An arginine on a helix of the manganese transport regulator, a bacterial protein from the Terrabacteria group, offers an antibody both a positive charge to pair with and a long side chain to lean against. Just beyond it, the helix gives way to a loop bearing a phenylalanine and a threonine. The structures and outcomes described here all come from computer prediction, and none has been measured in an assay.

Target sequence: MSKAALTDSIQDYLKGIYKLSAEGGVTSVSALARQQGVSPASASAMVKKLAALELADHQPYGGVVLTRSGEQVALEIIRHHRLLELYLAETLGVHVDDVHDEADRLEHVISEELEARIDRALGFPTHDPHGDPIPDAELRWPRSSALG

Starting antibody Fv: VH: QVQLQQSDAELVKPGASVKISCKASGYTFKNYSIHWVKQKPEQGLEWIGYIQLNYGTTKYNEKFKGKATLTADKSSSTAYMQLNSLTSEDSAVYFCKMIVGYYWGQGTTLTVSS VL: DIVMTQSQKFMSTSLGNRVSVTCKASQNIFSFLAWFQQKPGQSPKTLIYSASIRHSGVPDRFTGSGSGTDFTLTINNVQSEDLAEYFCQQEKILPLTFGGGTKLEIK

This is the structural model for those sequences.
């Protein structure tokens, strides 16, 4: 699935489902509606759209899970966001408390080439200015290791 | 000014292990990594991997997994590379570097000889 | 892994001449290419990054060009201190990979 076919809203929903799932809870339409600040009807309609795009699947009792494709999109947006936060803080001097809103505005629009430039300019970073891990170019999480 | 100071040359026997150090000073970035590069005269330059000093996170070239182990001591701003089960193929000059700003250590020559 | 190829292992020239060192990537790396100079017994020194941007302190006679898969380092008005080996390196994706090097000899 080309990222160019996905709206900002679709991308935000995929990122949201990923984050709710990472917190260990059941990702539901109602939880997603609260997170996104929309009605349960709107969240339900978007989940149906995500399912039609093969980016998410329905689960029993109103549950939602990402497909492998949906997970990859979510991880890419998380990577854009965290790279942008680090770039804003480290290179442009934006205060760490202010980077989140700017990164939210920009995360949907950066190109593959710009992402790679930011990544290289920062030295292939592993963590953002808040200490959160950054997925790498293969969308894998960093490891802490005394061993490789 | 940024400086990367590596440990002295090593002469070791086959089968042994060695630990090369790289101490960083004069830097202003919080979130940086130390990369390691191997150079043999006939084989050129090979990237080994890196370690991010603040978090201890690593990334390795697949060719060096099992051969090299990267660690760091955050309090002394020192990165380490351990090379295990040494053979003559490990004889080389090893550099540490920061790719942000293009700072290189002076190199550490490793000679593996019986 | 991205394979970087420098097809000329040796080049010979005279002082004042112009030489071109080439480097080819096995896949599109946009402009994520650096050129390094290494003199005998020394650490590498960065000449060019982002394919065409001279690193601080590098003389104007060194220029980089190309994008995508084909890249060139051009040395105009070759000086005696340019006796060195020249390596390209891609900077797009880990593992970082280097060309095999080109040794420049001055007659």
């Amino acid at each position: 699935m080309s990222k160019a076919a996905l709206t900002d809203s679709i991308q935000d929903y995929l990122k949201g489902i990923y984050k709710l799932s990472a917190e260990g809870g059941v990702t539901s339409v109602s939880a997603l509606a609260r997170q996104q600040g929309v009605s349960p009807a709107s969240a339900s309609a978007m989940v149906k759209k995500l399912a039609a795009l093969e980016l998410a699947d329905h689960q029993p009792y109103g549950g939602v899970v990402l497909t492998r494709s949906g997970e990859q999109v979510a991880l890419e947006i998380i990577r854009h966001h965290r790279l942008l936060e680090l770039y804003l803080a480290e290179t442009l001097g934006v205060h760490v408390d202010d980077v989140h809103d700017e990164a939210d505005r920009l995360e949907h629009v950066i190109s593959e080439e710009l992402e790679a430039r930011i990544d290289r300019a920062l030295g292939f970073p592993t963590h953002d200015p808040h200490g959160d891990p950054i997925p790498d170019a293969e969308l894998r999480w960093p490891r802490s290791s005394a061993l490789g | 000014q940024v400086q990367l100071q590596q440990s002295d040359a090593e002469l070791v026997k086959p089968g042994a292990s060695v630990k090369i150090s790289c101490k960083a000073s004069g830097y202003t970035f919080k979130n940086y990594s130390i990369h390691w590069v191997k150079q043999k005269p006939e084989q050129g330059l090979e990237w080994i991997g890196y370690i991010q000093l603040n978090y201890g996170t690593t990334k390795y070239n697949e060719k060096f997994k099992g051969k090299a182990t990267l660690t760091a001591d955050k309090s002394s701003s020192t990165a380490y590379m351990q090379l295990n089960s040494l053979t003559s193929e490990d004889s080389a000059v090893y550099f540490c570097k920061m790719i942000v700003g293009y700072y290189w250590g002076q190199g550490t020559t490793l000679t593996v000889s019986s | 892994d991205i394979v970087m190829t420098q097809s000329q292992k040796f080049m010979s020239t005279s002082l004042g001449n112009r030489v071109s060192v080439t480097c080819k990537a096995s896949q599109n790396i946009f402009s994520f290419l650096a050129w390094f100079q290494q003199k005998p017994g020394q650490s590498p020194k960065t000449l060019i990054y982002s394919a065409s941007i001279r690193h601080s302190g590098v003389p104007d006679r060194f220029t980089g060009s190309g994008s995508g898969t084909d890249f060139t380092l051009t040395i105009n008005n070759v000086q005696s201190e340019d006796l060195a080996e020249y390596f390209c390196q891609q900077e797009k994706i880990l593992p970082l990979t280097f060309g095999g090097g080109t040794k420049l000899e001055i007659k």

Numbering runs sequentially along each chain. Antibody residues are marked heavy or light, and unmarked residues belong to the target.

At the start, that arginine, Arg120, forms a salt bridge with light Glu91 and hydrogen bonds with heavy Tyr102 and the backbone of heavy Ile99. Light CDR1 lies along the helix, while heavy CDR2 meets the loop around Thr126. Between them, Phe124 rests against heavy Tyr50 and Ile99 and light Leu94 and Leu96.

The first step is heavy Y50W/Y102W, and this binder is predicted to underperform the starting design. Heavy Tyr50 had hydrogen-bonded to the backbone of Phe124 and packed against Phe124 and Thr126, while heavy Tyr102 had engaged Arg120. Tryptophan is bulkier and lacks the hydroxyl, so either site might be disturbed. The variant has no reliable pose to tell us which, and both tyrosines stay.

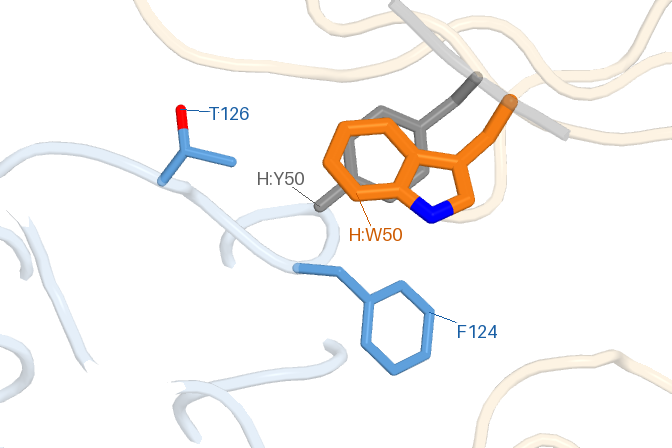
Heavy Y50W beside Phe124 and Thr126, with the old side chain gray, the new one orange and the target's residues blue. Dashes in these pictures mark polar contacts in a single prediction; the discussion ignores those that don't recur across predictions.

Next comes light F30Y, which raises predicted binding. The ring in light CDR1 packs against Glu113 both before and after. An added hydroxyl plausibly suits this charged stretch of helix, although no new hydrogen bond appears. Elsewhere, heavy Lys59 is no longer close to the like charge of Arg140, which may also help. The swap is kept in the best design so far.

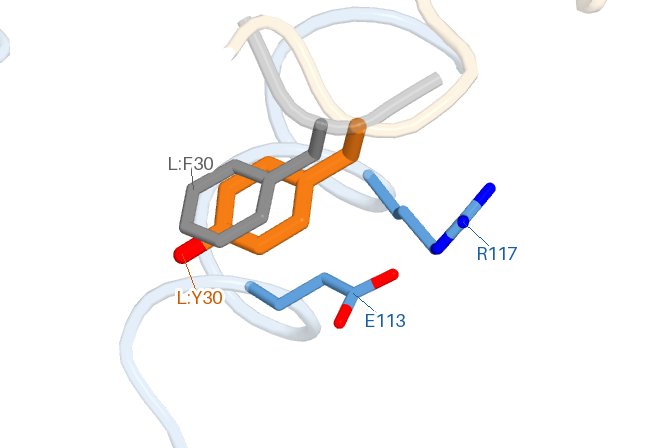
Light F30Y with the target's Glu113 and Arg117.

Relative to the best design so far, light F32L/H55Y probably binds far better. Light Leu32 covers Ala116, Arg117 and Arg120 just as the phenylalanine did, and light position 55 makes no lasting target contact with either side chain. Nearby, light Tyr30 gains Ala116, while light Ser31 loses its hydrogen bond to Arg117. The smaller leucine may let the loop settle against the helix, but the contacts hardly account for so large a gain, and neither swap can claim it alone. Both carry forward.

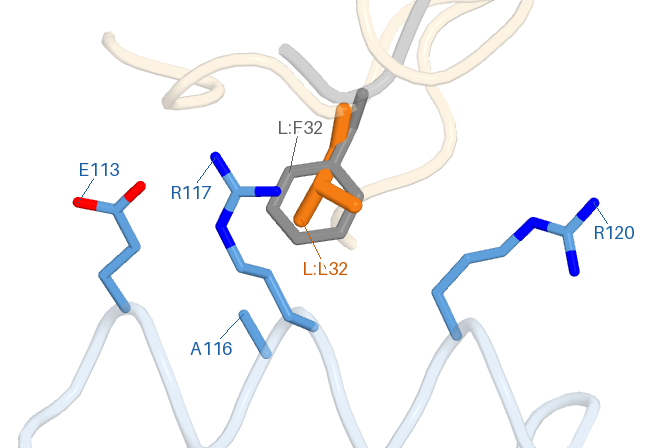
Light F32L with Glu113, Ala116, Arg117 and Arg120.

The following step joins heavy Y55T/T57Q with light E91W, and the predicted verdict is strongly destabilizing for binding. Heavy Tyr55 had rested on His127 and Gly131, heavy Thr57 had hydrogen-bonded to Thr126, and light Glu91 had paired with Arg120. Tryptophan cannot supply that negative charge, making it a reasonable suspect, but the loop contacts are altered too and no trustworthy pose emerges. All three swaps are dropped.

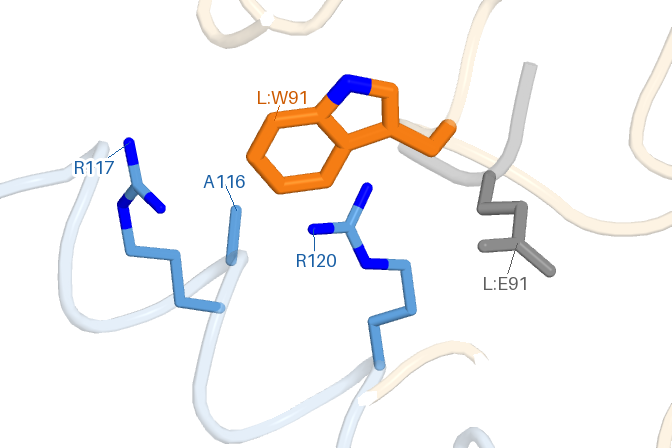
Light E91W with Ala116, Arg117 and Arg120.

The binder with heavy Y50T and light Y30R is expected to fall far short of the best design so far. It gives up the heavy-chain ring against Phe124 and Thr126, along with the light-chain ring against Glu113 and Ala116. Arginine might seem a natural partner for Glu113, but Arg117 is also close, so the surface is not simply acidic. With the pose uncertain, this remains conjecture, and neither swap is retained.

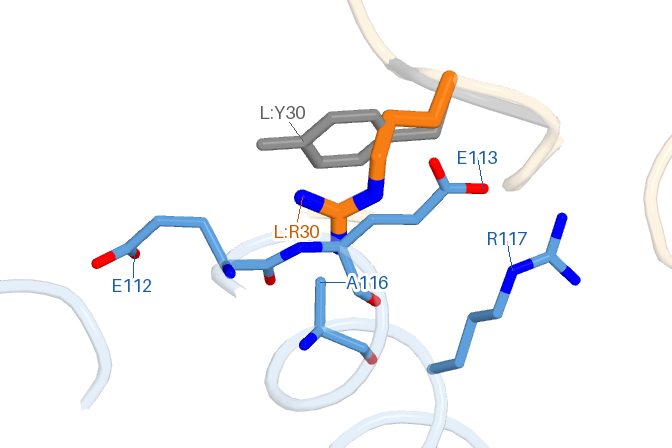
Light Y30R, laid onto the earlier design's pose, with Glu112, Glu113, Ala116 and Arg117.

Heavy F29S, tried alone, keeps predicted binding about steady. Phenylalanine and serine each only graze Glu90, so the ring seems to contribute little in this pose. Heavy Gln52 picks up hydrogen bonds to Thr126 without a net benefit, a reminder that extra contacts need not mean a better design. Heavy Phe29 stays.

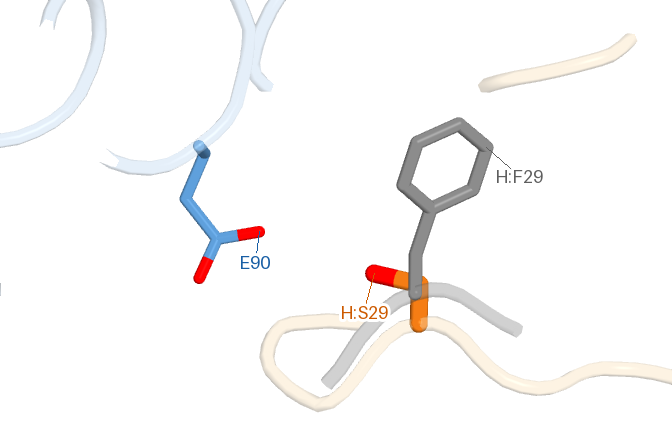
Heavy F29S near Glu90.

Compared with the best design so far, heavy Y50F/V100Y with light L96I probably binds much worse. Heavy Phe50 still packs on Thr126 but loses both the packing and the backbone hydrogen bond at Phe124. Light Ile96 only brushes Phe124, and heavy Ile99 loses it too. Meanwhile, heavy Tyr100 trades the valine's packing on Leu122 for glancing contact with Arg120 and Ala121. Loosening the hydrophobic surroundings of Phe124 from several sides is a likely cause, and the set is discarded.

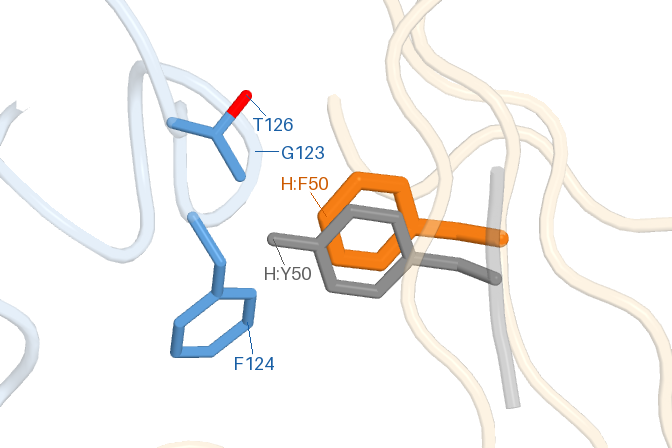
Heavy Y50F with Gly123, Phe124 and Thr126.

For heavy S33Y with light S31R, the computed verdict is strongly destabilizing. Each serine had only skimmed the target, at Gly123 and Arg117 respectively. Heavy Tyr33 now packs on Pro125 and hydrogen-bonds to the backbone of Thr126, but heavy Tyr55 loses His127 and Gly131, and heavy Thr57 loses its bond to Thr126. Light Arg31 also brings a positive charge close to Arg117. Crowding and repulsion could both contribute, and the serines remain.

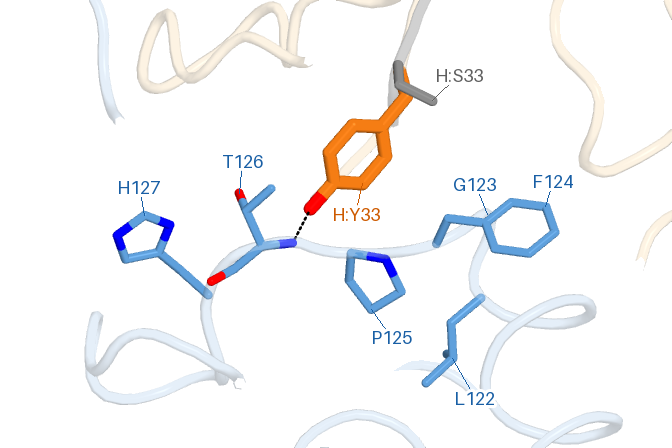
Heavy S33Y beside the stretch from Leu122 to His127.

The binder with heavy Y32Q/T57S and light L94A is predicted to outbind the best design so far. Heavy position 32 has no stable target contact either way, and heavy Ser57 keeps the hydrogen bond to Thr126 while letting go of His127. Light Ala94 gives up the leucine's contact with Phe124 and just reaches Glu138.

Other contacts shift as well. Heavy Tyr50 releases Phe124, hydrogen bond included, and heavy His35 now packs against that ring. Heavy Phe29 gains Leu122, and light Tyr30 gains Glu112. Smaller side chains may allow the antibody to reseat itself, and all three swaps are adopted.

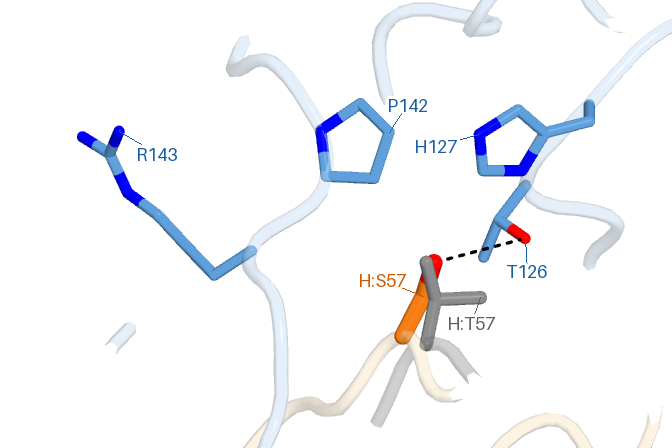
Heavy T57S with Thr126, His127, Pro142 and Arg143.

Light E91F/A94G then lowers predicted binding. Light Phe91 packs against Arg120 and Phe124 but cannot form the glutamate's salt bridge, and light Gly94 loses the faint contact with Glu138. Heavy Val100 gains Leu122, while heavy His35 and Ile99 lose Phe124 and light Tyr30 loses Glu112. As with the earlier tryptophan, a ring seems a poor substitute for charge at light position 91, though glycine's flexibility could share the blame. The pair is set aside.

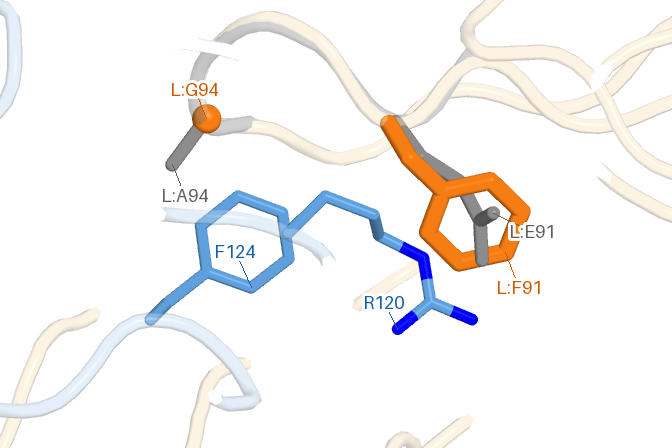
Light E91F/A94G with Arg120 and Phe124.

Measured against the best design so far in the model, heavy I51H probably binds about the same. Isoleucine had made only marginal contact with Ser145, and histidine has no consistent partner. Heavy Asn31 gains a hydrogen bond to the backbone of Thr126 as heavy His35 loses Phe124. The position looks peripheral, and the isoleucine stays.

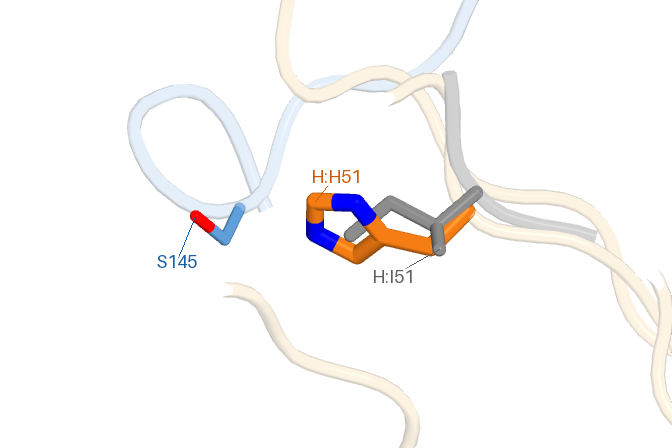
Heavy I51H near Ser145.

Heavy S57T restores the original residue, and the predicted verdict is neutral for binding. Both side chains hydrogen-bond to Thr126, and threonine adds packing on Pro142 and Arg143 with no evident reward. A small hydroxyl-bearing residue apparently suffices, which suggests that the earlier three-swap gain owed more to heavy Y32Q, light L94A or both. Serine is retained.

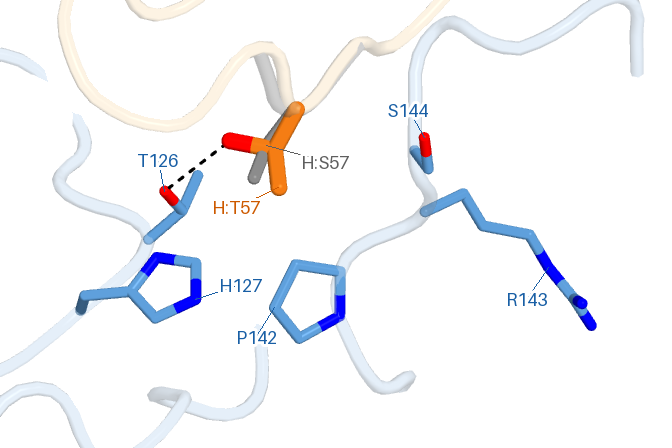
Heavy S57T with Thr126, His127, Pro142, Arg143 and Ser144.

The binder with light L32V is expected to roughly match the best design so far. The shorter valine holds on to Ala116 and Arg120 but no longer reaches Arg117, and heavy Asn31 again bonds to the backbone of Thr126. Packing on Arg117 from this position therefore seems dispensable. With no advantage to valine, leucine stays.

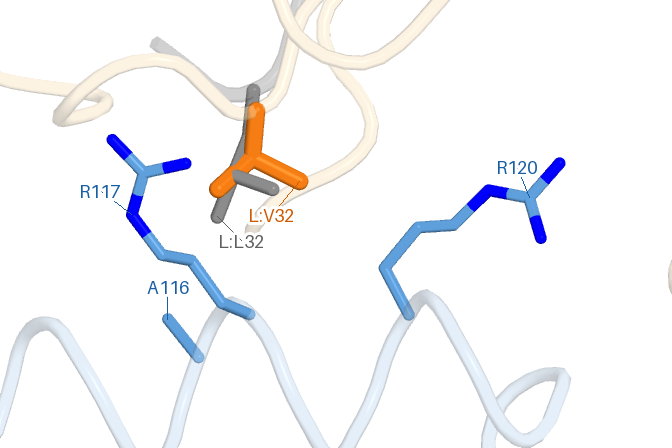
Light L32V with Ala116, Arg117 and Arg120.

Combining heavy F29T/Y50I with light Y30H sharply lowers predicted binding. Heavy Phe29 had by now been packing on Glu90 and Leu122, heavy Tyr50 on Thr126, and light Tyr30 on Glu112, Glu113 and Ala116. Smaller replacements may leave these surfaces poorly covered, but the model cannot place the variant with confidence, so no single swap can be faulted. None is kept.

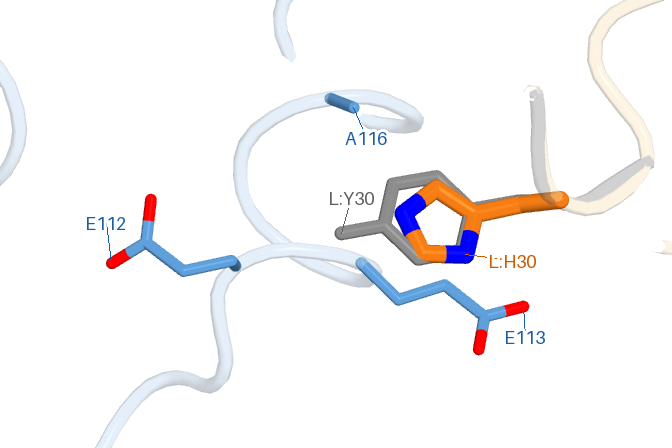
Light Y30H, laid onto the earlier design's pose, with Glu112, Glu113 and Ala116.

The best design overall carries heavy Y32Q/T57S and light F30Y/F32L/H55Y/L94A. It is predicted to bind far better than the start, with a confidently modelled interface.

Final antibody Fv: VH: QVQLQQSDAELVKPGASVKISCKASGYTFKNQSIHWVKQKPEQGLEWIGYIQLNYGSTKYNEKFKGKATLTADKSSSTAYMQLNSLTSEDSAVYFCKMIVGYYWGQGTTLTVSS VL: DIVMTQSQKFMSTSLGNRVSVTCKASQNIYSLLAWFQQKPGQSPKTLIYSASIRYSGVPDRFTGSGSGTDFTLTINNVQSEDLAEYFCQQEKIAPLTFGGGTKLEIK

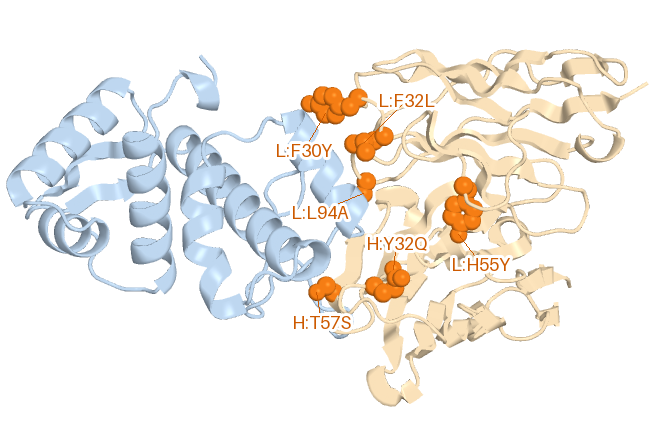
The whole final complex, with the target pale blue, the binder pale orange and side chains that differ from the start as orange spheres.

The predictions favor a binder that surrounds Arg120 with the negative charge of light Glu91 and hydrogen bonds from heavy Tyr102 and the heavy Ile99 backbone. Along the helix, they favor tyrosine at light 30 and a modest aliphatic residue, leucine or valine, at light 32. Phe124 appears to want close hydrophobic packing, supplied by heavy Ile99 and light Leu96, with room for alanine at light 94.

Around Thr126 and His127, the preferred arrangement is serine or threonine at heavy 57, with tyrosines at heavy 50 and 55. Farther along the target, heavy Lys59 pairs with Asp136 and Glu138, and the heavy CDR2 backbone bonds to Arg143 and Ser145, though no swap tests these directly.

The predictions argue against replacing heavy Tyr50, putting a ring in place of light Glu91, adding bulk at heavy 33 or placing positive charge near Arg117. Each of those changes came with other swaps, so they are cautions about combinations whose individual costs remain unknown.